Designing a minibinder against a cupin domain protein

The target is a cupin type-2 domain-containing protein.

Target sequence: MESKAKETQTRPREIVRVLYDYELKSAPGKSIIALELEYPPNGFTPPHRHGGATVMALVTEGHILSGMNGNPPKVYEVGESFIEQPGCHHTVGETNSQHKRAKAIAVFFVDTEVVRQGYEGLTILDKGW

Starting binder sequence: SRIPGETAEEKIRRLAAEKFGAAKTPRELVYALFAIIKELGDEAVEPNVELALELLAEKANSQ

Structure prediction before any mutation:
């Protein structure tokens, strides 16, 4: 039950705010979306994919531990950024602190259909989450 | 629009130097990206949008 006990202490999810949503005329069926993400202390996003988007994330406060595609995770500090190619499996996404929040702006270049009914399709959690 | 003899890539790099260079906060950097994409207009095709995103990441990481 050791792994189950850890799972019963729910870690907070990221808080999401939409900053910008622009549908492109010259890349038909594509949109570019900016979200502001806030990770509370101990916050995390479960393993997920981004609906086929190209993602550029820029850390704006604190630090974020981020890892993708089976690669070792890396800590990103304020001002640092990372890019996720279409099909990227974002396996680790969390604030690297029990005491301080982290924030980032994430820019998505994605099929408009993914965001036509809202933004849930930008973070598709792995099965079991 | 382009200046005479300028390629699309040269235009994107020129706009990035101007607009990311004027940005003072991370939020302003993101707004500058959207301004570049809007100014590209008909040239905001996938390779050009991807280049603009790469330049944003480069600017952010150079700070």

All structures and binding effects described here come from computation, and none has been measured.

What does R27→K + V30→M + N61→G do to the starting binder, our first reference? The calculation strongly disfavors it. In the reference, R27 forms a salt bridge with target E36, V30 rests against target I105 and V107, and N61 hydrogen-bonds to target S81. The mutant cannot be placed reliably on the target, so its contacts are unknown, and no single substitution can take the blame.

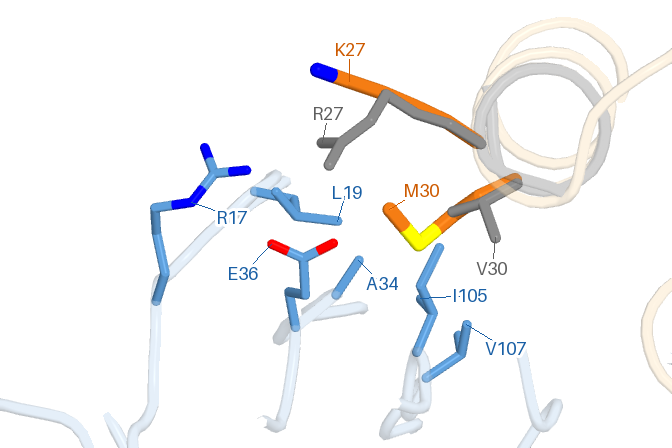
R27→K and V30→M, laid onto the reference pose near target L19, E36, I105 and V107, with old side chains gray, new ones orange and target residues blue. These views use one predicted model apiece and draw its polar contacts as dashes; some don't hold up in repeat predictions, and the text doesn't count them.

How does V49→I fare in the binder's third helix? It is predicted to impair binding. V49 lies against target F109, and isoleucine adds just one carbon. The fit may be tight here, but the mutant's position is too uncertain to show a clash.

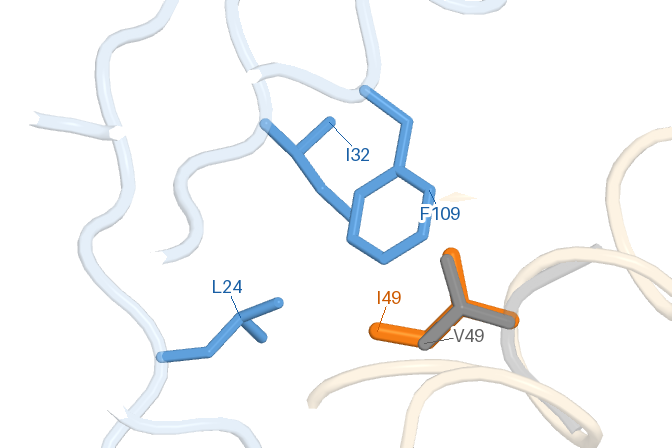
V49→I beside target L24, I32 and F109.

What about A57→L, farther along that helix? This mutant underperforms in silico. The small alanine touches target I83, and leucine may need more room than is available, though the model offers no dependable complex to check.

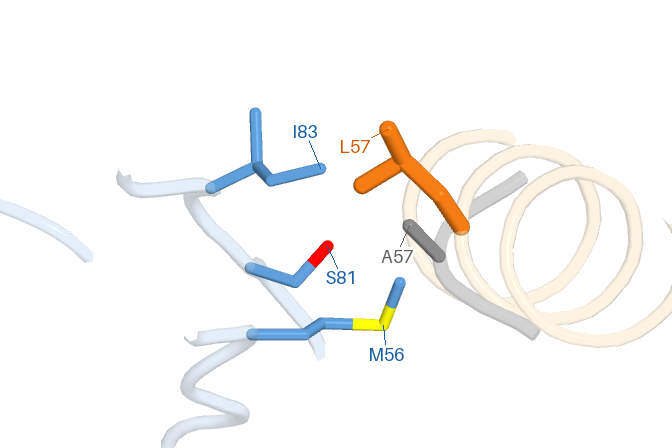
A57→L beside target M56, S81 and I83.

Does R27→L + E50→L + N61→Q change the picture? By the model, it is less likely to bind. It alters three polar contacts at once: R27 with target E36, E50 with target T54, and N61 with target S81. With the mutant's placement unresolved, their separate contributions remain unknown.

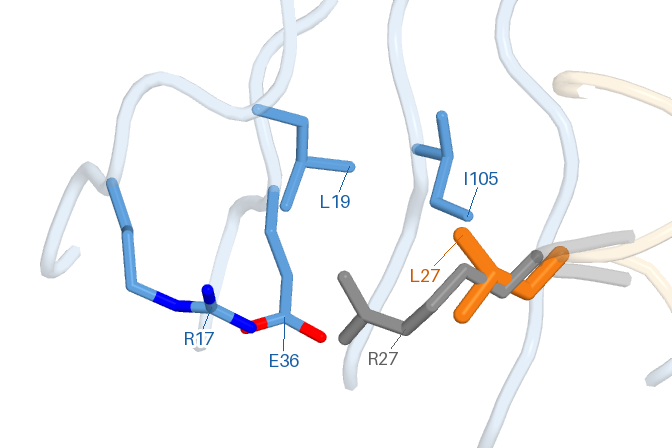
R27→L beside target R17, L19, E36 and I105.

And R27→K alone? It is disfavored by the calculation, so the starting binder remains the reference. Besides pairing with target E36, R27 lies along target L19 and I105, close to the like charge of target R17. Lysine keeps the positive charge yet yields no reliable pose, suggesting that arginine's reach or shape matters in this background.

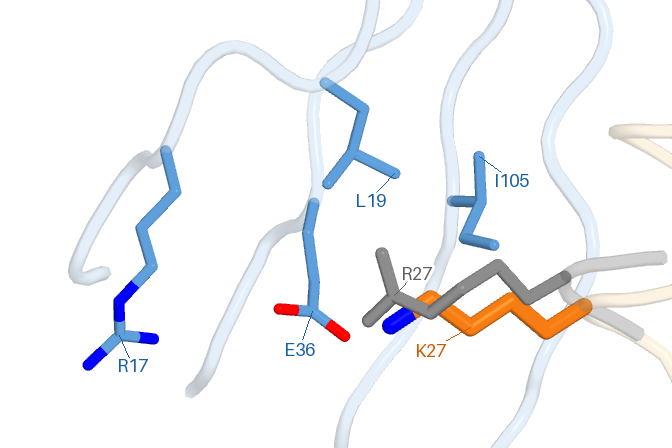
R27→K beside target R17, L19, E36 and I105.

What happens with Y31→D in the second helix? It is predicted to improve binding greatly and becomes the reference. Y31 has no consistent partner, whereas D31 hydrogen-bonds to target Y20. A short carboxylate is a good acceptor for a tyrosine hydroxyl and may help hold the helix in place. The gain comes even though binder R27 loses its salt bridge to target E36 and binder E50 lets go of target T54.

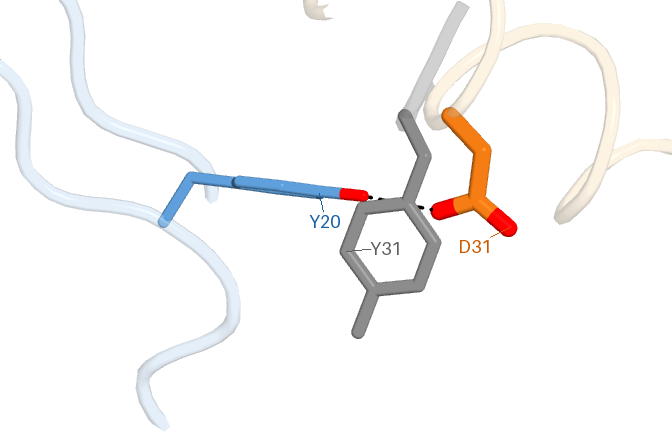
Y31→D beside target Y20.

How does D31→M compare with this new reference? It underperforms by a wide margin in silico. Methionine leans against target Y20 but gives up the hydrogen bond. Binder R27 and E50 regain their polar links to target E36 and T54 without making up the difference, which suggests that the bond to Y20 is worth more.

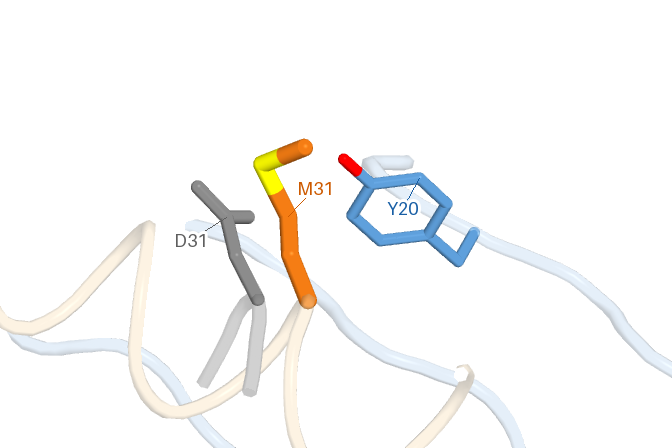
D31→M beside target Y20.

What comes of E46→P + L56→E + A60→L, all in the third helix? The combination is predicted to be severely damaging. The binder shifts, and position 46 moves from target F109 to Y22. Position 56 trades hydrophobic contact with target M56 for a salt bridge to target R17, near the like charge of target E36. A60 only grazes the target, and L60 finds no lasting partner. Binder D42 and V45 also lose target S26. Proline may disturb the helix, and glutamate suits a greasy patch poorly, but neither is tested alone.

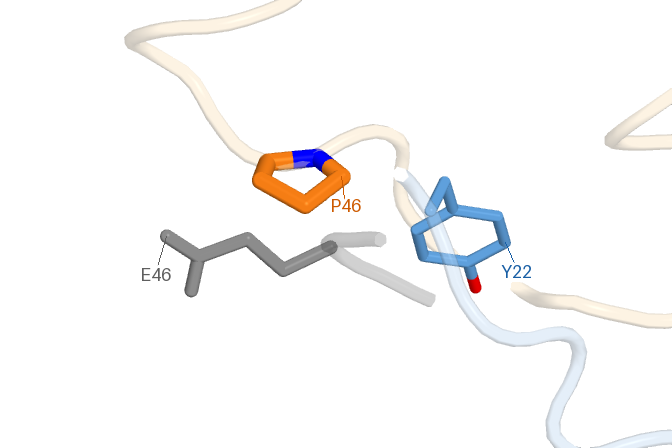
E46→P beside target Y22, with the old binder laid onto the new pose.

What if the substitution is D31→A? The calculation disfavors it. Alanine only brushes target Y20, and its side chain cannot hydrogen-bond. Salt bridges return from binder R27 and E46 to target E36 and K30, yet aspartate stays ahead. Among the residues tried at position 31, it alone bonds to Y20, the likeliest source of its advantage.

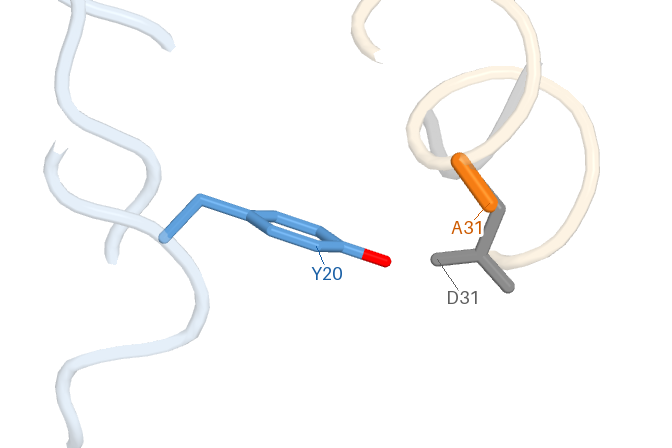
D31→A beside target Y20.

How is E46→W received? The model finds this mutant much less likely to bind. E46 sits against target F109, while tryptophan touches both F109 and target K30. The contacts do not explain so large a drop, although removing a negative charge near that lysine may contribute.

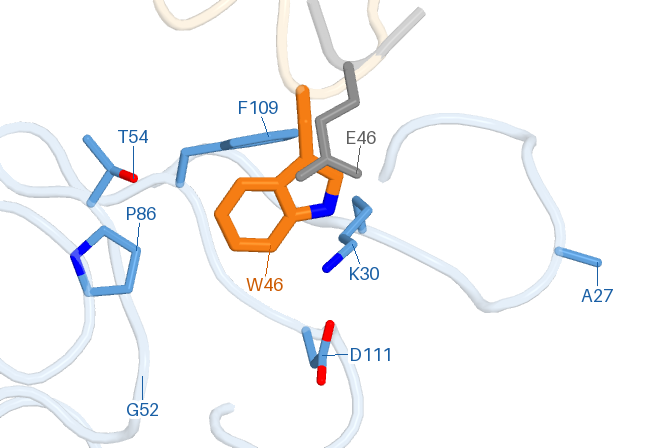
E46→W among target residues including A27, K30, T54 and F109.

What does I37→W do in the second helix? It is predicted to impair binding. Tryptophan keeps isoleucine's contact with target I32 and also reaches target V107. Elsewhere, binder L53 gains target M56, while binder N61 loses a hydrogen bond to target S81. The bulky ring may change how the helices sit, so touching more of the target need not mean a better fit.

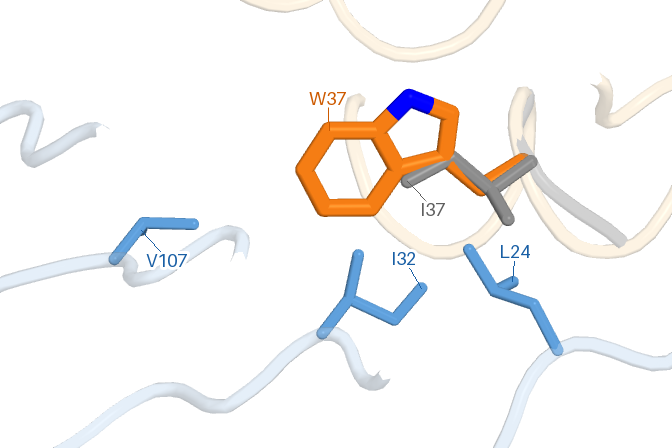
I37→W beside target L24, I32 and V107.

Where does A57→S lead? It outperforms the reference in silico and is carried forward with D31. Serine preserves the contact with target I83 and adds a hydrogen bond to target S81. Binder N61 gives up one of its bonds to S81, and binder E50 regains its bond to target T54. Given the earlier leucine result, position 57 seems to suit a small residue, preferably one with a hydroxyl.

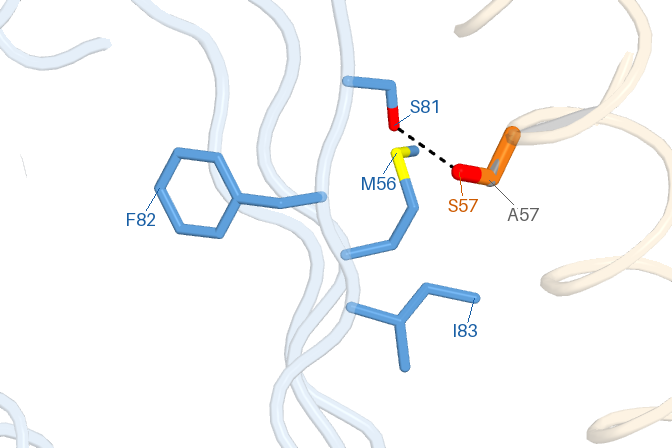
A57→S beside target M56, S81, F82 and I83.

What is the effect of I12→T + E43→D + E50→L? The set is predicted to be advantageous, and all three substitutions join the reference. Positions 12 and 43 have no stable target contact before or after. L50 gives up glutamate's hydrogen bond but still lies against target T54 and F109, whose aromatic ring may prefer a nonpolar neighbor. Binder V49 gains target L24, and binder R27 loses target I105. Leucine is a plausible contributor, but it is never tested alone and also appears in an earlier, disfavored combination.

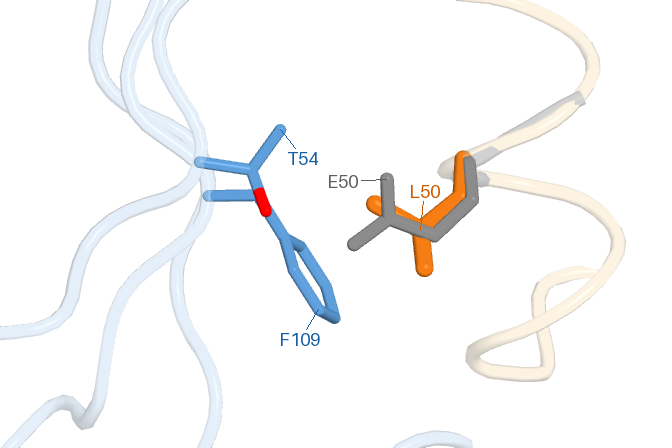
E50→L beside target T54 and F109.

Does V45→T, in the loop before the third helix, make a difference? Predicted binding is about the same, and the reference stands. Valine rests on target S26, while the similarly shaped but more polar threonine only skims S26 and A27. Binder V30 also loses touch with target Y20, at no evident cost.

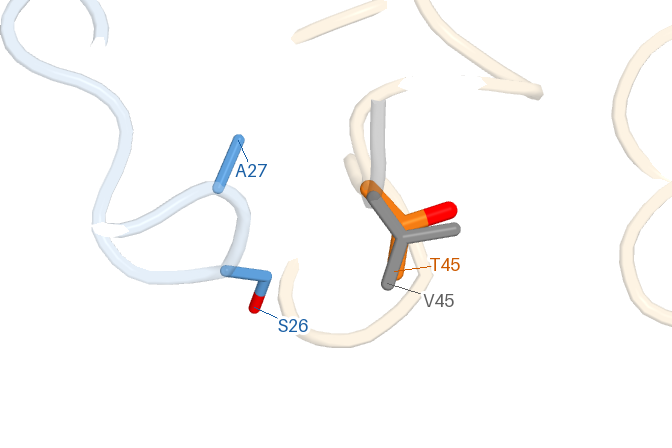
V45→T beside target S26 and A27.

How about I37→M? It is predicted to be tolerated, with no clear gain, and is not kept. Both side chains meet target Y22 and I32. Binder F34 and K38 pick up target I33 and Y22, respectively, while binder E54 loses target I83. Flexible methionine probably adapts to this spot more easily than tryptophan does.

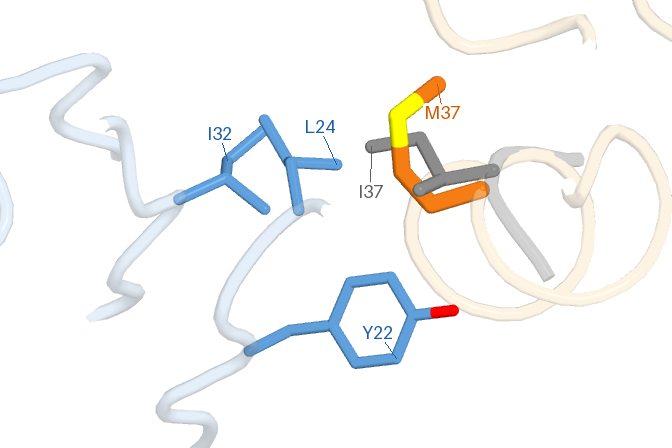
I37→M beside target Y22, L24 and I32.

What follows from T7→S? The calculation is indifferent, and T7 stays. Neither residue makes sustained contact with the target from this early loop, which fits the neutral result.

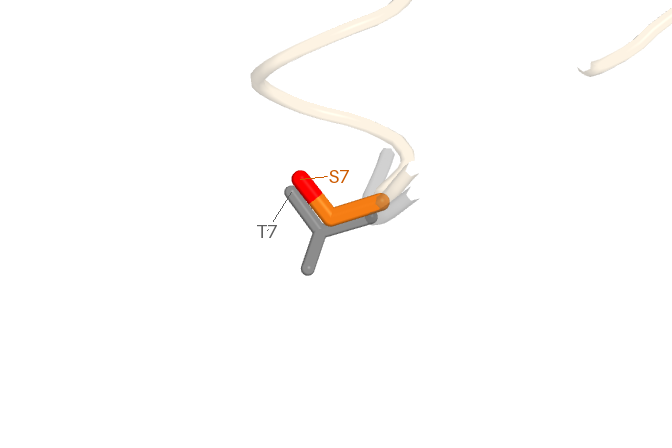
T7→S, with no target residue near enough to draw.

How does F34→W + V45→N + P47→E perform? It runs level with the reference in silico and is set aside. F34 nestles among target Y20, Y22, I32, A34 and V107, and tryptophan covers much the same patch, exchanging Y22 for I33. N45 has only a glancing contact with target S26 and A27, and position 47 has no regular partner in either form. The patch appears to accept either aromatic ring, although opposing effects could cancel.

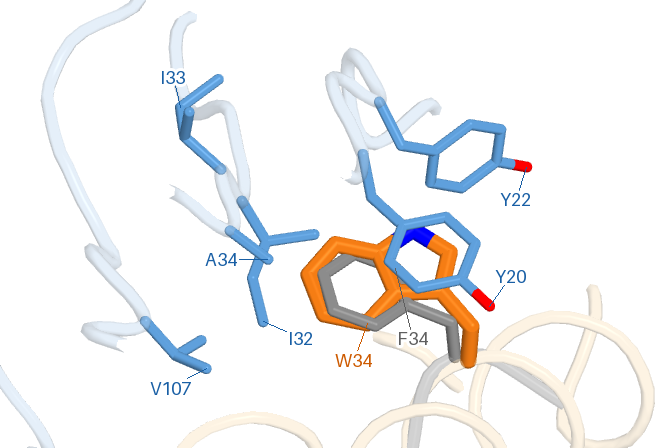
F34→W among target Y20, Y22, I32, I33, A34 and V107.

Does L33→I matter? By the model, the mutant is about as likely to bind, and L33 is retained. Leucine touches target V107, whereas isoleucine has no persistent contact, so this interaction appears dispensable.

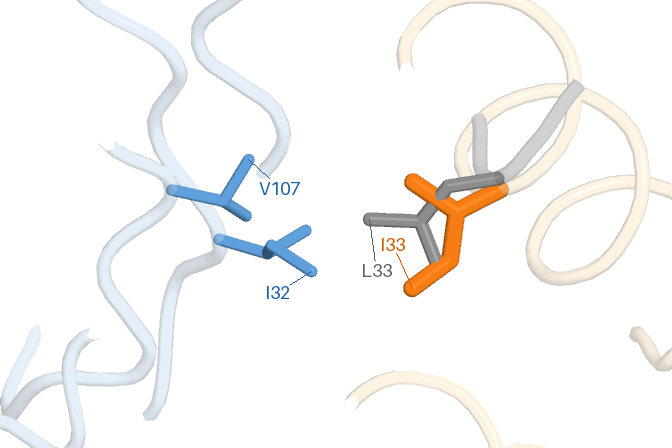
L33→I beside target I32 and V107.

The best design of the series carries I12→T + Y31→D + E43→D + E50→L + A57→S. The calculation strongly favors it over the start and models its interface with confidence.

Final binder sequence: SRIPGETAEEKTRRLAAEKFGAAKTPRELVDALFAIIKELGDDAVEPNVLLALELLSEKANSQ

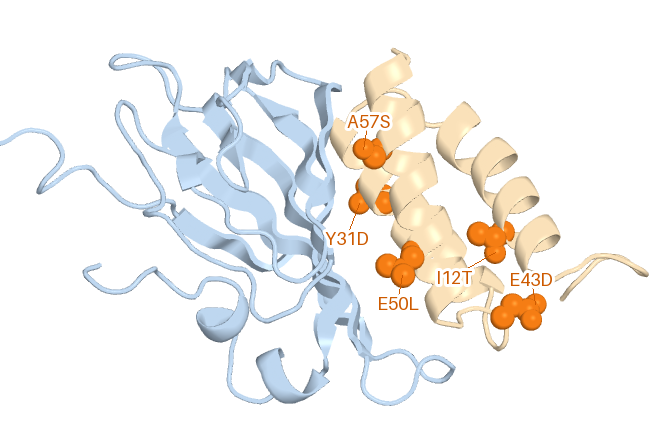
The whole final complex, with the target pale blue, the binder pale orange and side chains that differ from the start shown as orange spheres.

For this target, the predictions favor two helices laid across a largely hydrophobic face of its strands. On the binder's second helix, that means an aromatic residue at 34 against target Y20, I32 and V107, flanked by moderate nonpolar side chains at 30 and 37. On the third, the favored design sets V49 and L50 against target F109, L53 against target V107 and L56 against target M56. The best supported polar choices are aspartate at 31, bonding to target Y20, and serine at 57, bonding to target S81. Glutamate is worth keeping at 46, as is arginine at 27, although its salt bridge is absent from the best design.

The predictions argue against replacing D31 with a nonpolar residue, putting tryptophan at 37 or 46, or adding hydrophobic bulk at 49 or 57. Binder positions 7, 33 and 45 accept conservative changes. Overall, the model prefers snugly sized side chains and well placed hydrogen bonds to extra bulk at the interface.